What a nanobody needs to grip an acidic loop and an adjoining hydrophobic patch

This site on a DUF3221 domain-containing protein from Bacillales mixes acidic side chains, hydrophobic ones and exposed backbone. A binder has to cover the greasy surface without leaving nearby carboxylates and backbone groups stripped of water and partners. Every structure and binding outcome here was computed rather than measured.

Target: MEHQEGVIVDIKELSDGINQILVIPNILPEDISNKKLDELIKLAQEKGGAYYSFEIGKYVDFQVGTHVIVYWDGSQLDSNPPQRGLDKVDIISK

Starting nanobody: QVQLQESGGGLVQAGGSLRLSCAASGSISSIDVMGWYRQAPGKEREFVAGIRRSGRTFYADSVKGRFTISRDNAKNTVYLQMNSLKPEDTAVYYCAVLPQEVNEYTGSIVGLRNYWGQGTQVTVSS

Structure prediction before any mutation:
Amino acid sequence: MEHQEGVIVDIKELSDGINQILVIPNILPEDISNKKLDELIKLAQEKGGAYYSFEIGKYVDFQVGTHVIVYWDGSQLDSNPPQRGLDKVDIISK
Amino acid sequence: QVQLQESGGGLVQAGGSLRLSCAASGSISSIDVMGWYRQAPGKEREFVAGIRRSGRTFYADSVKGRFTISRDNAKNTVYLQMNSLKPEDTAVYYCAVLPQEVNEYTGSIVGLRNYWGQGTQVTVSS
């Protein structure tokens, strides 16, 4: 199982019943302040961030700015940032 | 602030049925998704079923075809009809609501924060 530590910078509903988060490693919450989504996507591309999807309700109790460790099975869609299925999330700090 | 009042848990034999209810009150105007989670001894809490204000339903694979979630929007009450119960369904069942709070300018979700009830025990004997 692969894992990455990072900060959640965006949360959306990808399709009905599927949530998606954008996680960027090696940043601080203040690095996302006052940034538009296009800027956050560019930052993710620069820092090796990725999208993680999961079914509605499966993972809860976090927000934009939360520090996490995200886990996936190593599979991804090779977009930039890549898209991964979320298998587990550990909240480090909010 | 949201208050959740659960009822309907109990002891039932395998193959039996139970109906859980949860009434939501308080600051409920922003609530879109209501649902149920469960936690068996020694396991993490897991999603069971959810329902939007529109009536759109979502189910965990383990309960599809056996459980039915429904909602009375006028009473802000969600129901879980549990049929064909198995010993593996034994757990504390928690009512939950998920806030529908988004940034109005970007459409981004602010957070995924559940409000939880106190739980109701469901025990399925073999």

Numbering runs sequentially along each chain, not by antibody convention. Initially, the nanobody's CDR2 faced target E13 and D16, CDR3 paired with the backbone of target D61, F62 and V64, and framework Y37, F47 and W116 covered target G57 and V60. All mutations were in the nanobody, each design being compared with the best so far, the parent.

1. For F58→Y with L112→F, the predicted binding verdict was unfavorable. In CDR2, F58 had rested against target D16, G17 and I56, while CDR3's L112 had nestled among target I11, F54 and F62. No reliable complex emerged. A ring may have crowded leucine's niche, but the mutations could not be separated here.

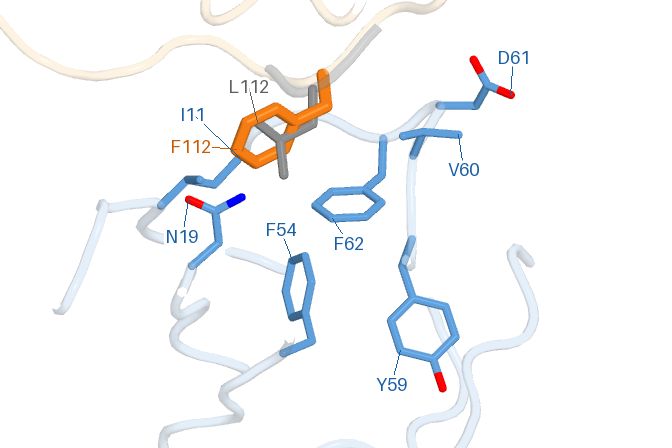
L112→F near target I11, F54 and F62, with the old side chain gray, the new one orange and target residues blue. These views use one predicted model apiece and draw its polar contacts as dashes; a bond that most other predictions lack is treated as absent in the text.

2. Once R113→P was introduced, the modelled interaction weakened. This CDR3 arginine had only grazed target D61, F62 and Q63, yet the mutant had no dependable placement. Proline may have distorted the backbone next to L112, which hydrogen-bonded to the target's main chain.

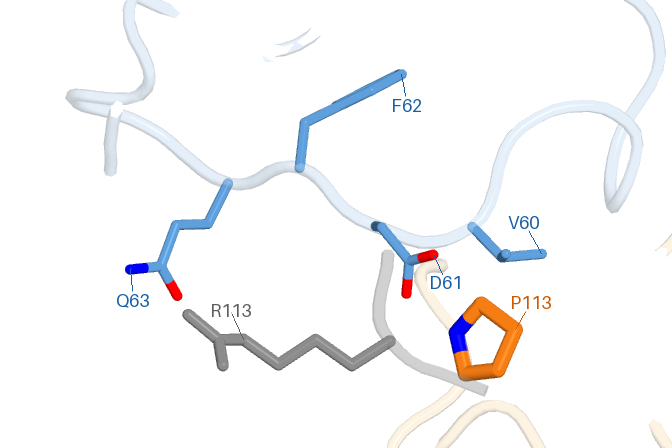
R113→P beside target D61, F62 and Q63.

3. R56→Y with N114→E probably made a much worse binder. R56 in CDR2 had formed a salt bridge with target D16, and N114 in CDR3 had contacted target V60 and D61. The binding mode became uncertain. Removing a positive charge and adding a negative one plausibly suited this acidic surface poorly.

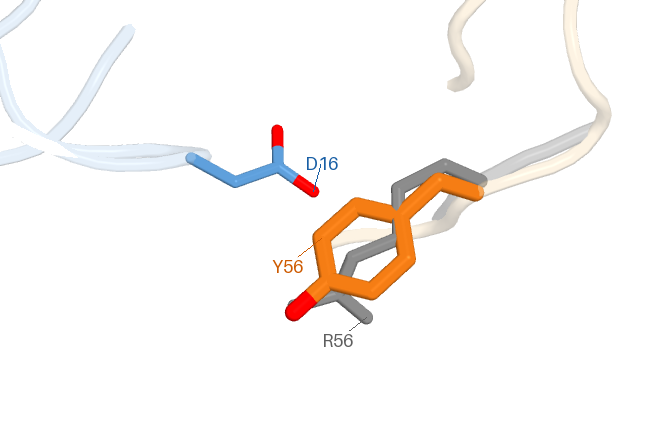
R56→Y near target D16, with the variant overlaid on the earlier design's pose.

4. The predicted binding call for G111→Y was a large loss. The glycine had brushed target I11, F62 and Q63, between two CDR3 residues that paired with the target's backbone. No convincing pose resulted, perhaps because that stretch had no room for a ring.

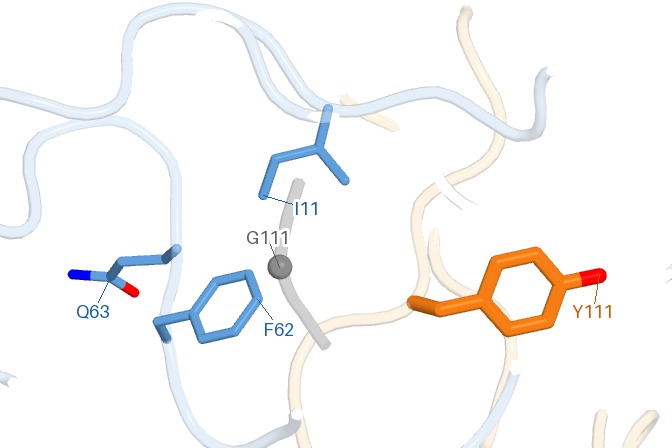
G111→Y near target I11, F62 and Q63, with the variant superimposed on the earlier pose.

5. Relative to the parent, R56→Y alone weakened the predicted association. Arginine had lain against target D16 and paired with its charge; tyrosine left the pose unresolved and may have fitted that loop badly. The loss was smaller than in design 3, suggesting that N114→E had added harm of its own.

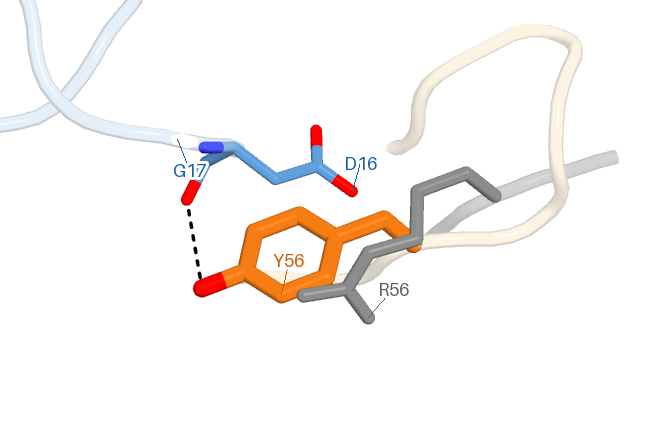
R56→Y beside target D16 and G17.

6. R52→H was strongly unfavorable for predicted binding. This CDR2 arginine had bridged both target E13 and D16, and no trustworthy complex was found without it. Histidine, shorter and mostly neutral, presumably could not serve two carboxylates.

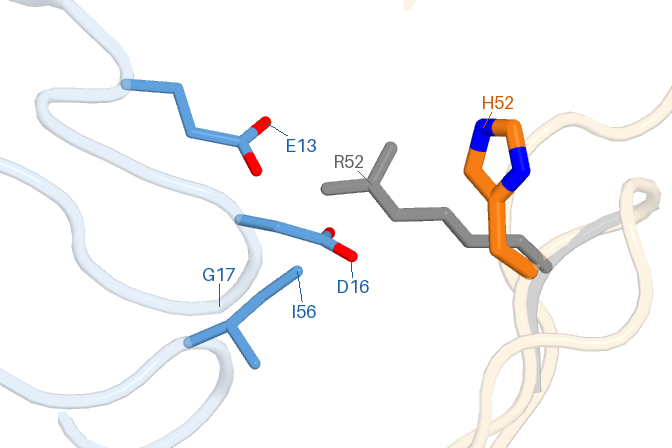
R52→H near target E13 and D16, with the variant laid over the earlier pose.

7. For V33→M with R56→K, the computed verdict was favorable. In CDR1, valine had hardly reached target I56, whereas the longer methionine packed against it. K56 stayed against target D16 without arginine's salt bridge. Extra hydrophobic contact was a plausible cause, though neither mutation was tested alone. This design became the parent.

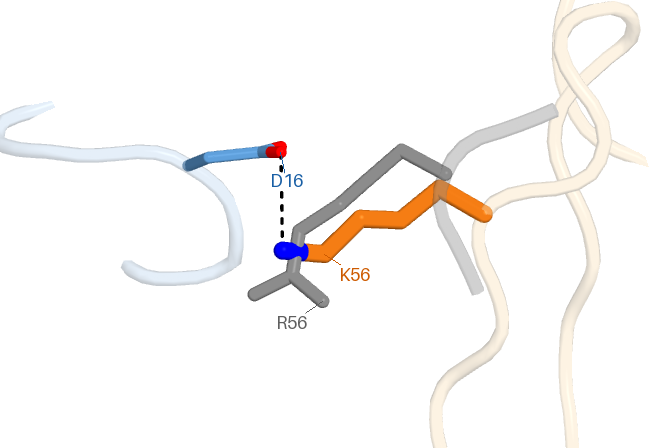
R56→K beside target D16.

8. With I109→V introduced, the modelled interaction weakened. In CDR3, isoleucine had covered target I11 and K12, but valine, one carbon smaller, reached only I11. Target D61 also lost a salt bridge to nanobody R45 and a hydrogen bond to nanobody W116. The extra carbon seemingly helped seat the loop.

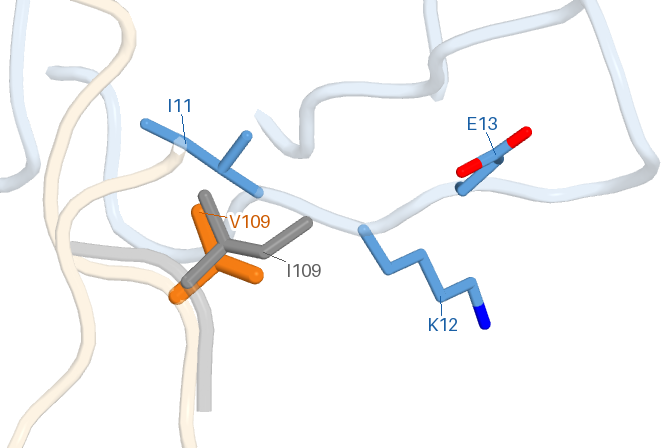
I109→V next to target I11, K12 and E13.

9. L98→Y probably gave a worse binder. The CDR3 leucine had just skimmed target G57, while tyrosine hydrogen-bonded to target N19 and packed on target I56 and V60. Nanobody Q100 gained a hydrogen bond to target E13, but nanobody R45 and R113 lost their bonds to target D61 and Q63. Accommodating the ring may have cost more than it returned.

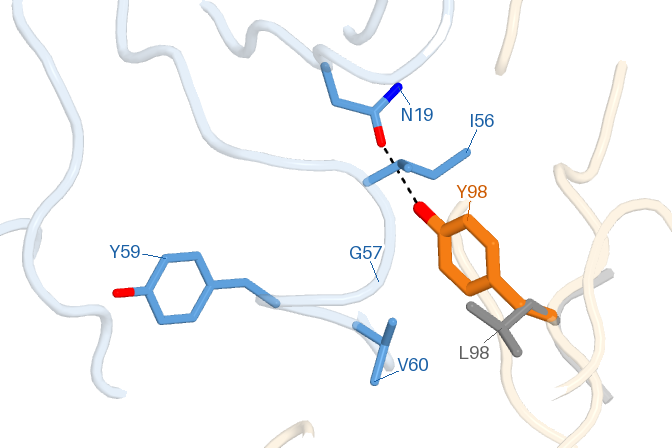
L98→Y among target N19, I56 and V60.

10. The computed call for N114→Y was a large loss. Tyrosine kept asparagine's packing on target V60 and backbone hydrogen bond to target D61. Elsewhere, nanobody S108 and I109 gained hydrogen bonds, but R52 and F58 let go of target D16, and R45 of target D61. The bulky ring may have shifted the whole binder.

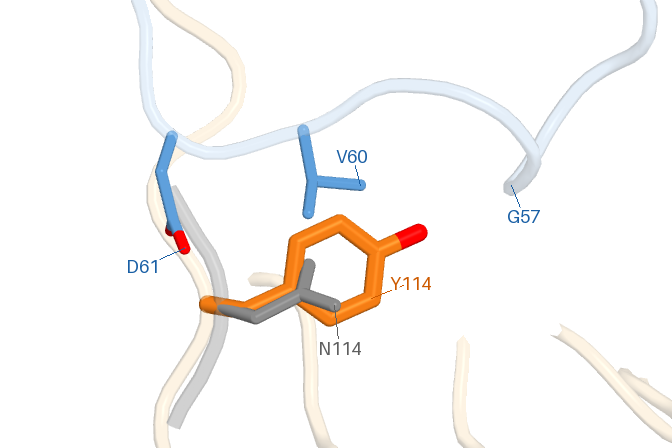
N114→Y beside target V60 and D61.

11. Compared with the parent, F58→R with V110→I weakened the predicted association. R58 hydrogen-bonded to the backbone of target D16 but gave up phenylalanine's packing on target D16 and I56. In CDR3, I110 preserved the backbone bond to target V64, while nanobody R45 lost its salt bridge. Lost aromatic packing was a possible cause, though not isolated.

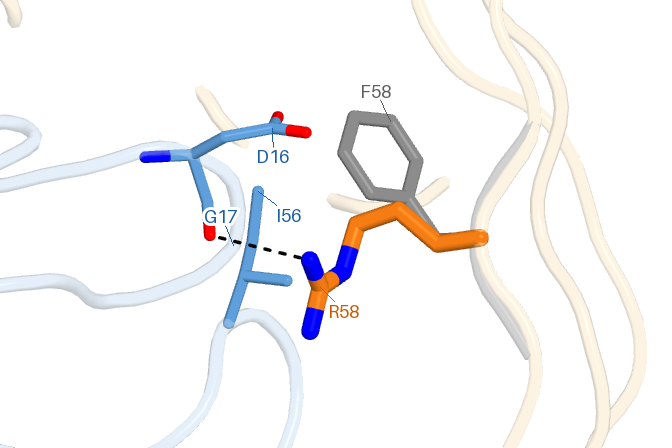
F58→R near target D16, G17 and I56, with the old binder overlaid on the new pose.

12. R52→Q with L112→Y was very unfavorable for modelled binding, and the pose was indeterminate. The pair removed the charge serving target E13 and D16 and put a polar ring where leucine had met target I11, F54 and F62. Either could have been responsible.

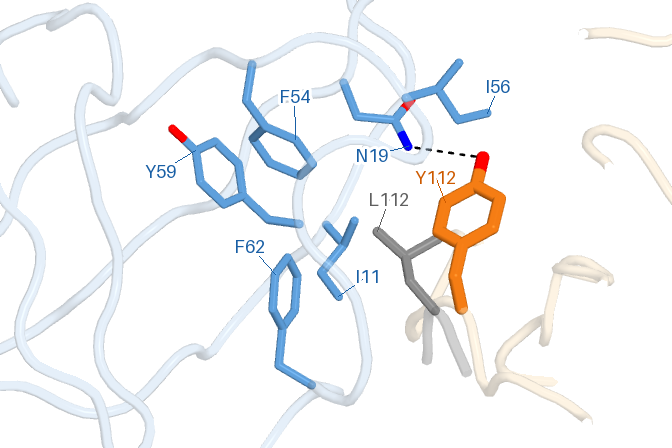
L112→Y among target I11, F54 and F62.

13. For N114→D, the predicted verdict was strongly unfavorable. Asparagine had sat against target V60 and bonded to target D61; aspartate yielded no credible pose. Since the two are nearly the same shape, repulsion from target D61 was the likeliest explanation.

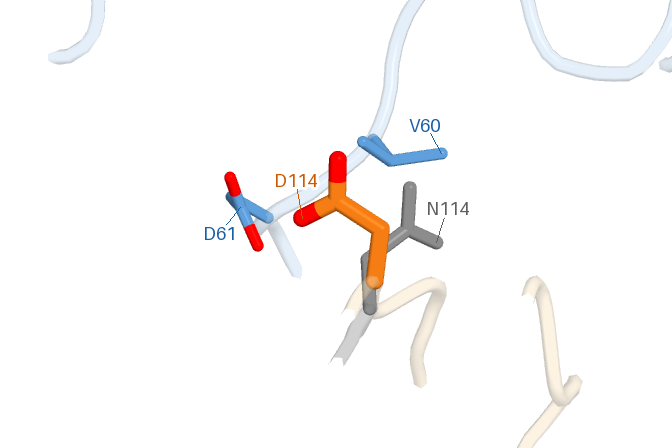
N114→D next to target V60 and D61.

14. Once Q100→K was introduced, the modelled interaction strengthened. The CDR3 glutamine had scarcely contacted target E13, but lysine formed a salt bridge with it, probably complementing the acidic patch. At target D61, nanobody W116 gained packing and R45 lost its salt bridge. This design was the new parent.

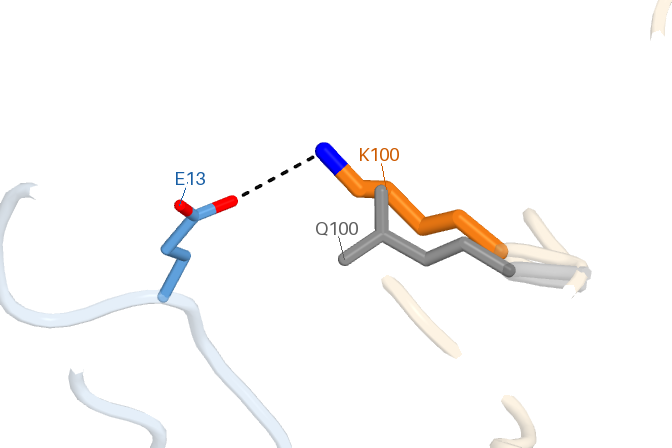
Q100→K beside target E13.

15. N114→P probably made a better binder. Proline gave up the backbone hydrogen bond to target D61 but packed on both target V60 and D61. Compact and uncharged, it may also have stiffened the end of CDR3. Nanobody K100 lost its salt bridge, so that pairing was apparently dispensable. The mutation was carried forward.

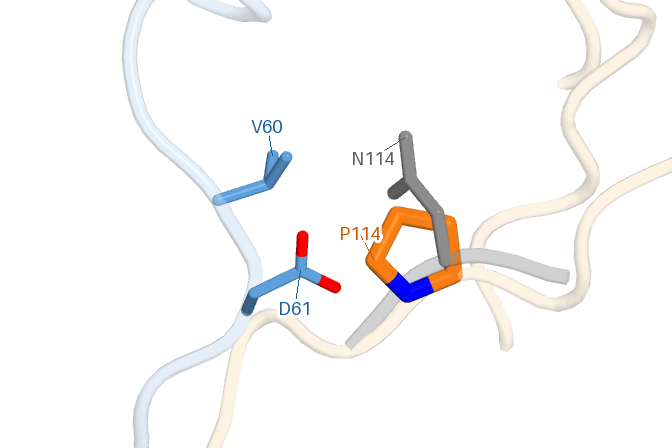
N114→P beside target V60 and D61.

16. The predicted call for I109→T with R113→A was a large loss. T109 gained a backbone hydrogen bond to target I11 but no longer covered target K12. R113 had by now packed along target D61, F62 and Q63 and hydrogen-bonded to Q63, nearly all of which alanine forfeited. New contacts from nanobody K56 and Y105 apparently could not offset shrinking both side chains.

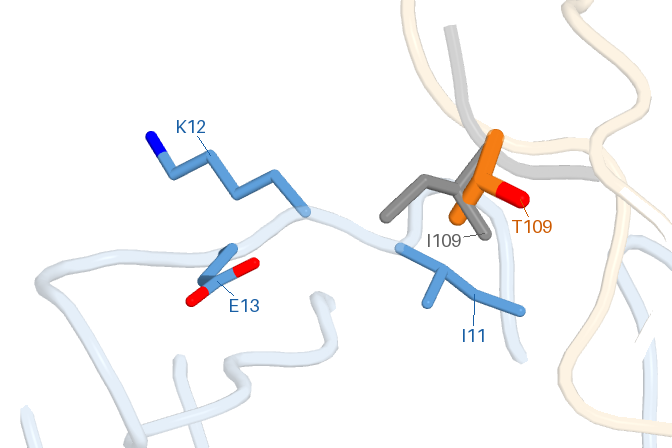
I109→T near target I11, K12 and E13.

17. Relative to the parent, K56→N left the predicted association about the same. Lysine's packing on target D16 gave way to a hydrogen bond, suggesting that this position did not need a charge. The parent was kept.

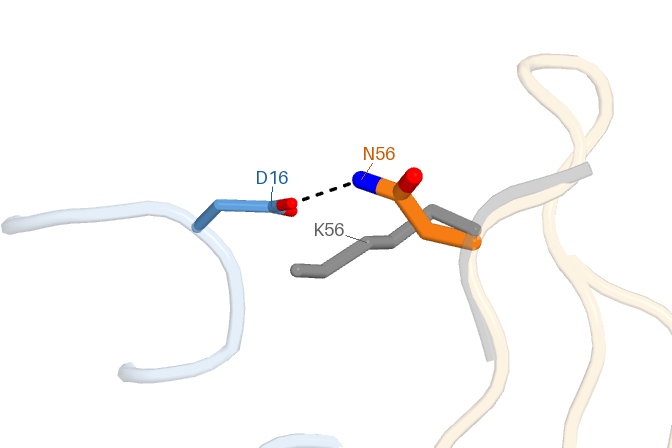
K56→N beside target D16.

18. K56→Q with G111→S was highly unfavorable for computed binding. Q56 lost target D16 and found no lasting partner, and S111 lost glycine's light touch on target I11, although nanobody S108 gained hydrogen bonds to target D10 and K12. Design 4 made position 111 the suspect, but these small contact changes did not explain so large a loss.

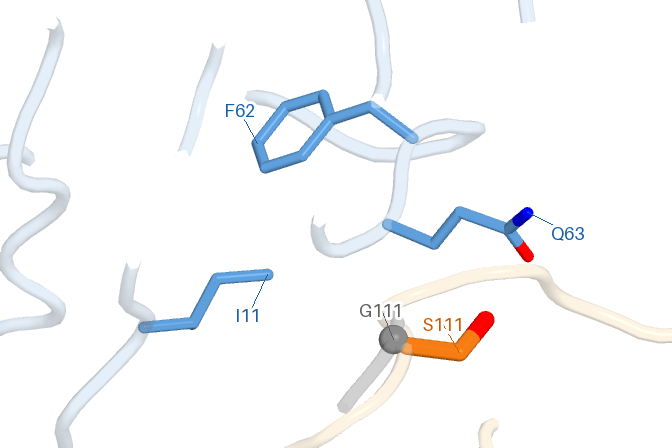
G111→S near target I11, F62 and Q63.

19. For F58→Y alone, the predicted verdict was neutral. Tyrosine still packed on target G17 and I56 and traded packing on target D16 for a hydrogen bond, while nanobody K56 formed a salt bridge with that aspartate. The parent stayed. This tolerance pointed to L112→F as the trouble in design 1, albeit on a different parent.

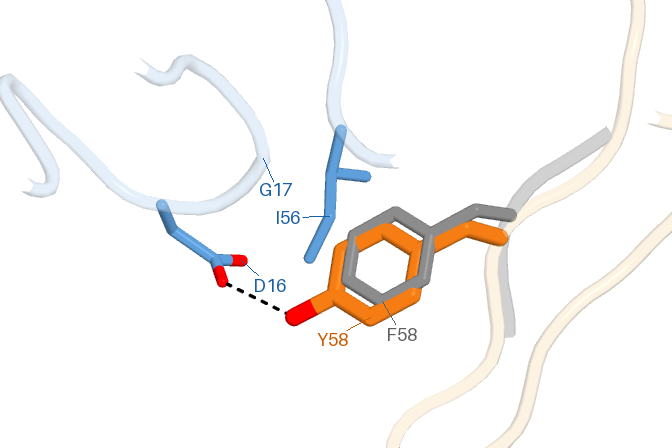
F58→Y beside target D16, G17 and I56.

Design 15 was the best overall, carrying V33→M, R56→K, Q100→K and N114→P. It was predicted to bind far better than the start, with a confidently modelled interface.

Final nanobody: QVQLQESGGGLVQAGGSLRLSCAASGSISSIDMMGWYRQAPGKEREFVAGIRRSGKTFYADSVKGRFTISRDNAKNTVYLQMNSLKPEDTAVYYCAVLPKEVNEYTGSIVGLRPYWGQGTQVTVSS

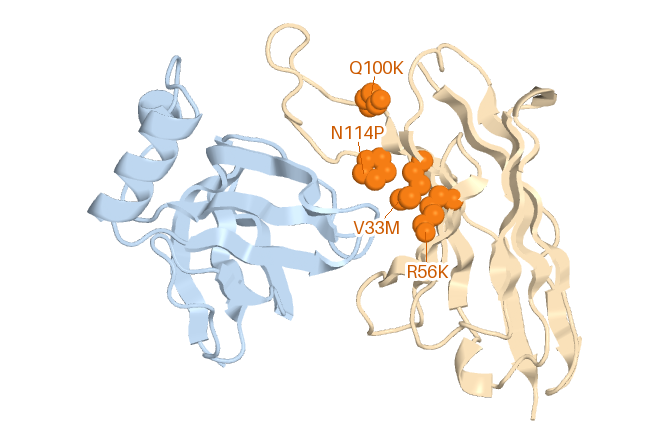
The final complex, with the target pale blue, the nanobody pale orange and side chains differing from the start as orange spheres.

At the acidic patch, the predictions favored arginine at nanobody position 52 to span target E13 and D16, with lysine nearby at 100. Position 56 accepted lysine or asparagine. Target I56 was covered by an aromatic ring at 58 and by methionine at 33, while nanobody Y37, F47 and W116 lay over target G57 and V60.

Along CDR3, they favored isoleucine at 109, glycine at 111, leucine at 112 against target I11, F54 and F62, arginine at 113 and proline at 114, with the backbone pairing of 110 and 112 intact. They argued against acids near target D61, proline at 113, a smaller residue at 109, and tyrosine at 56, 98, 111 or 114, and probably against rings at 112. Added hydrogen bonds did not improve predicted binding when existing packing or salt bridges around them gave way.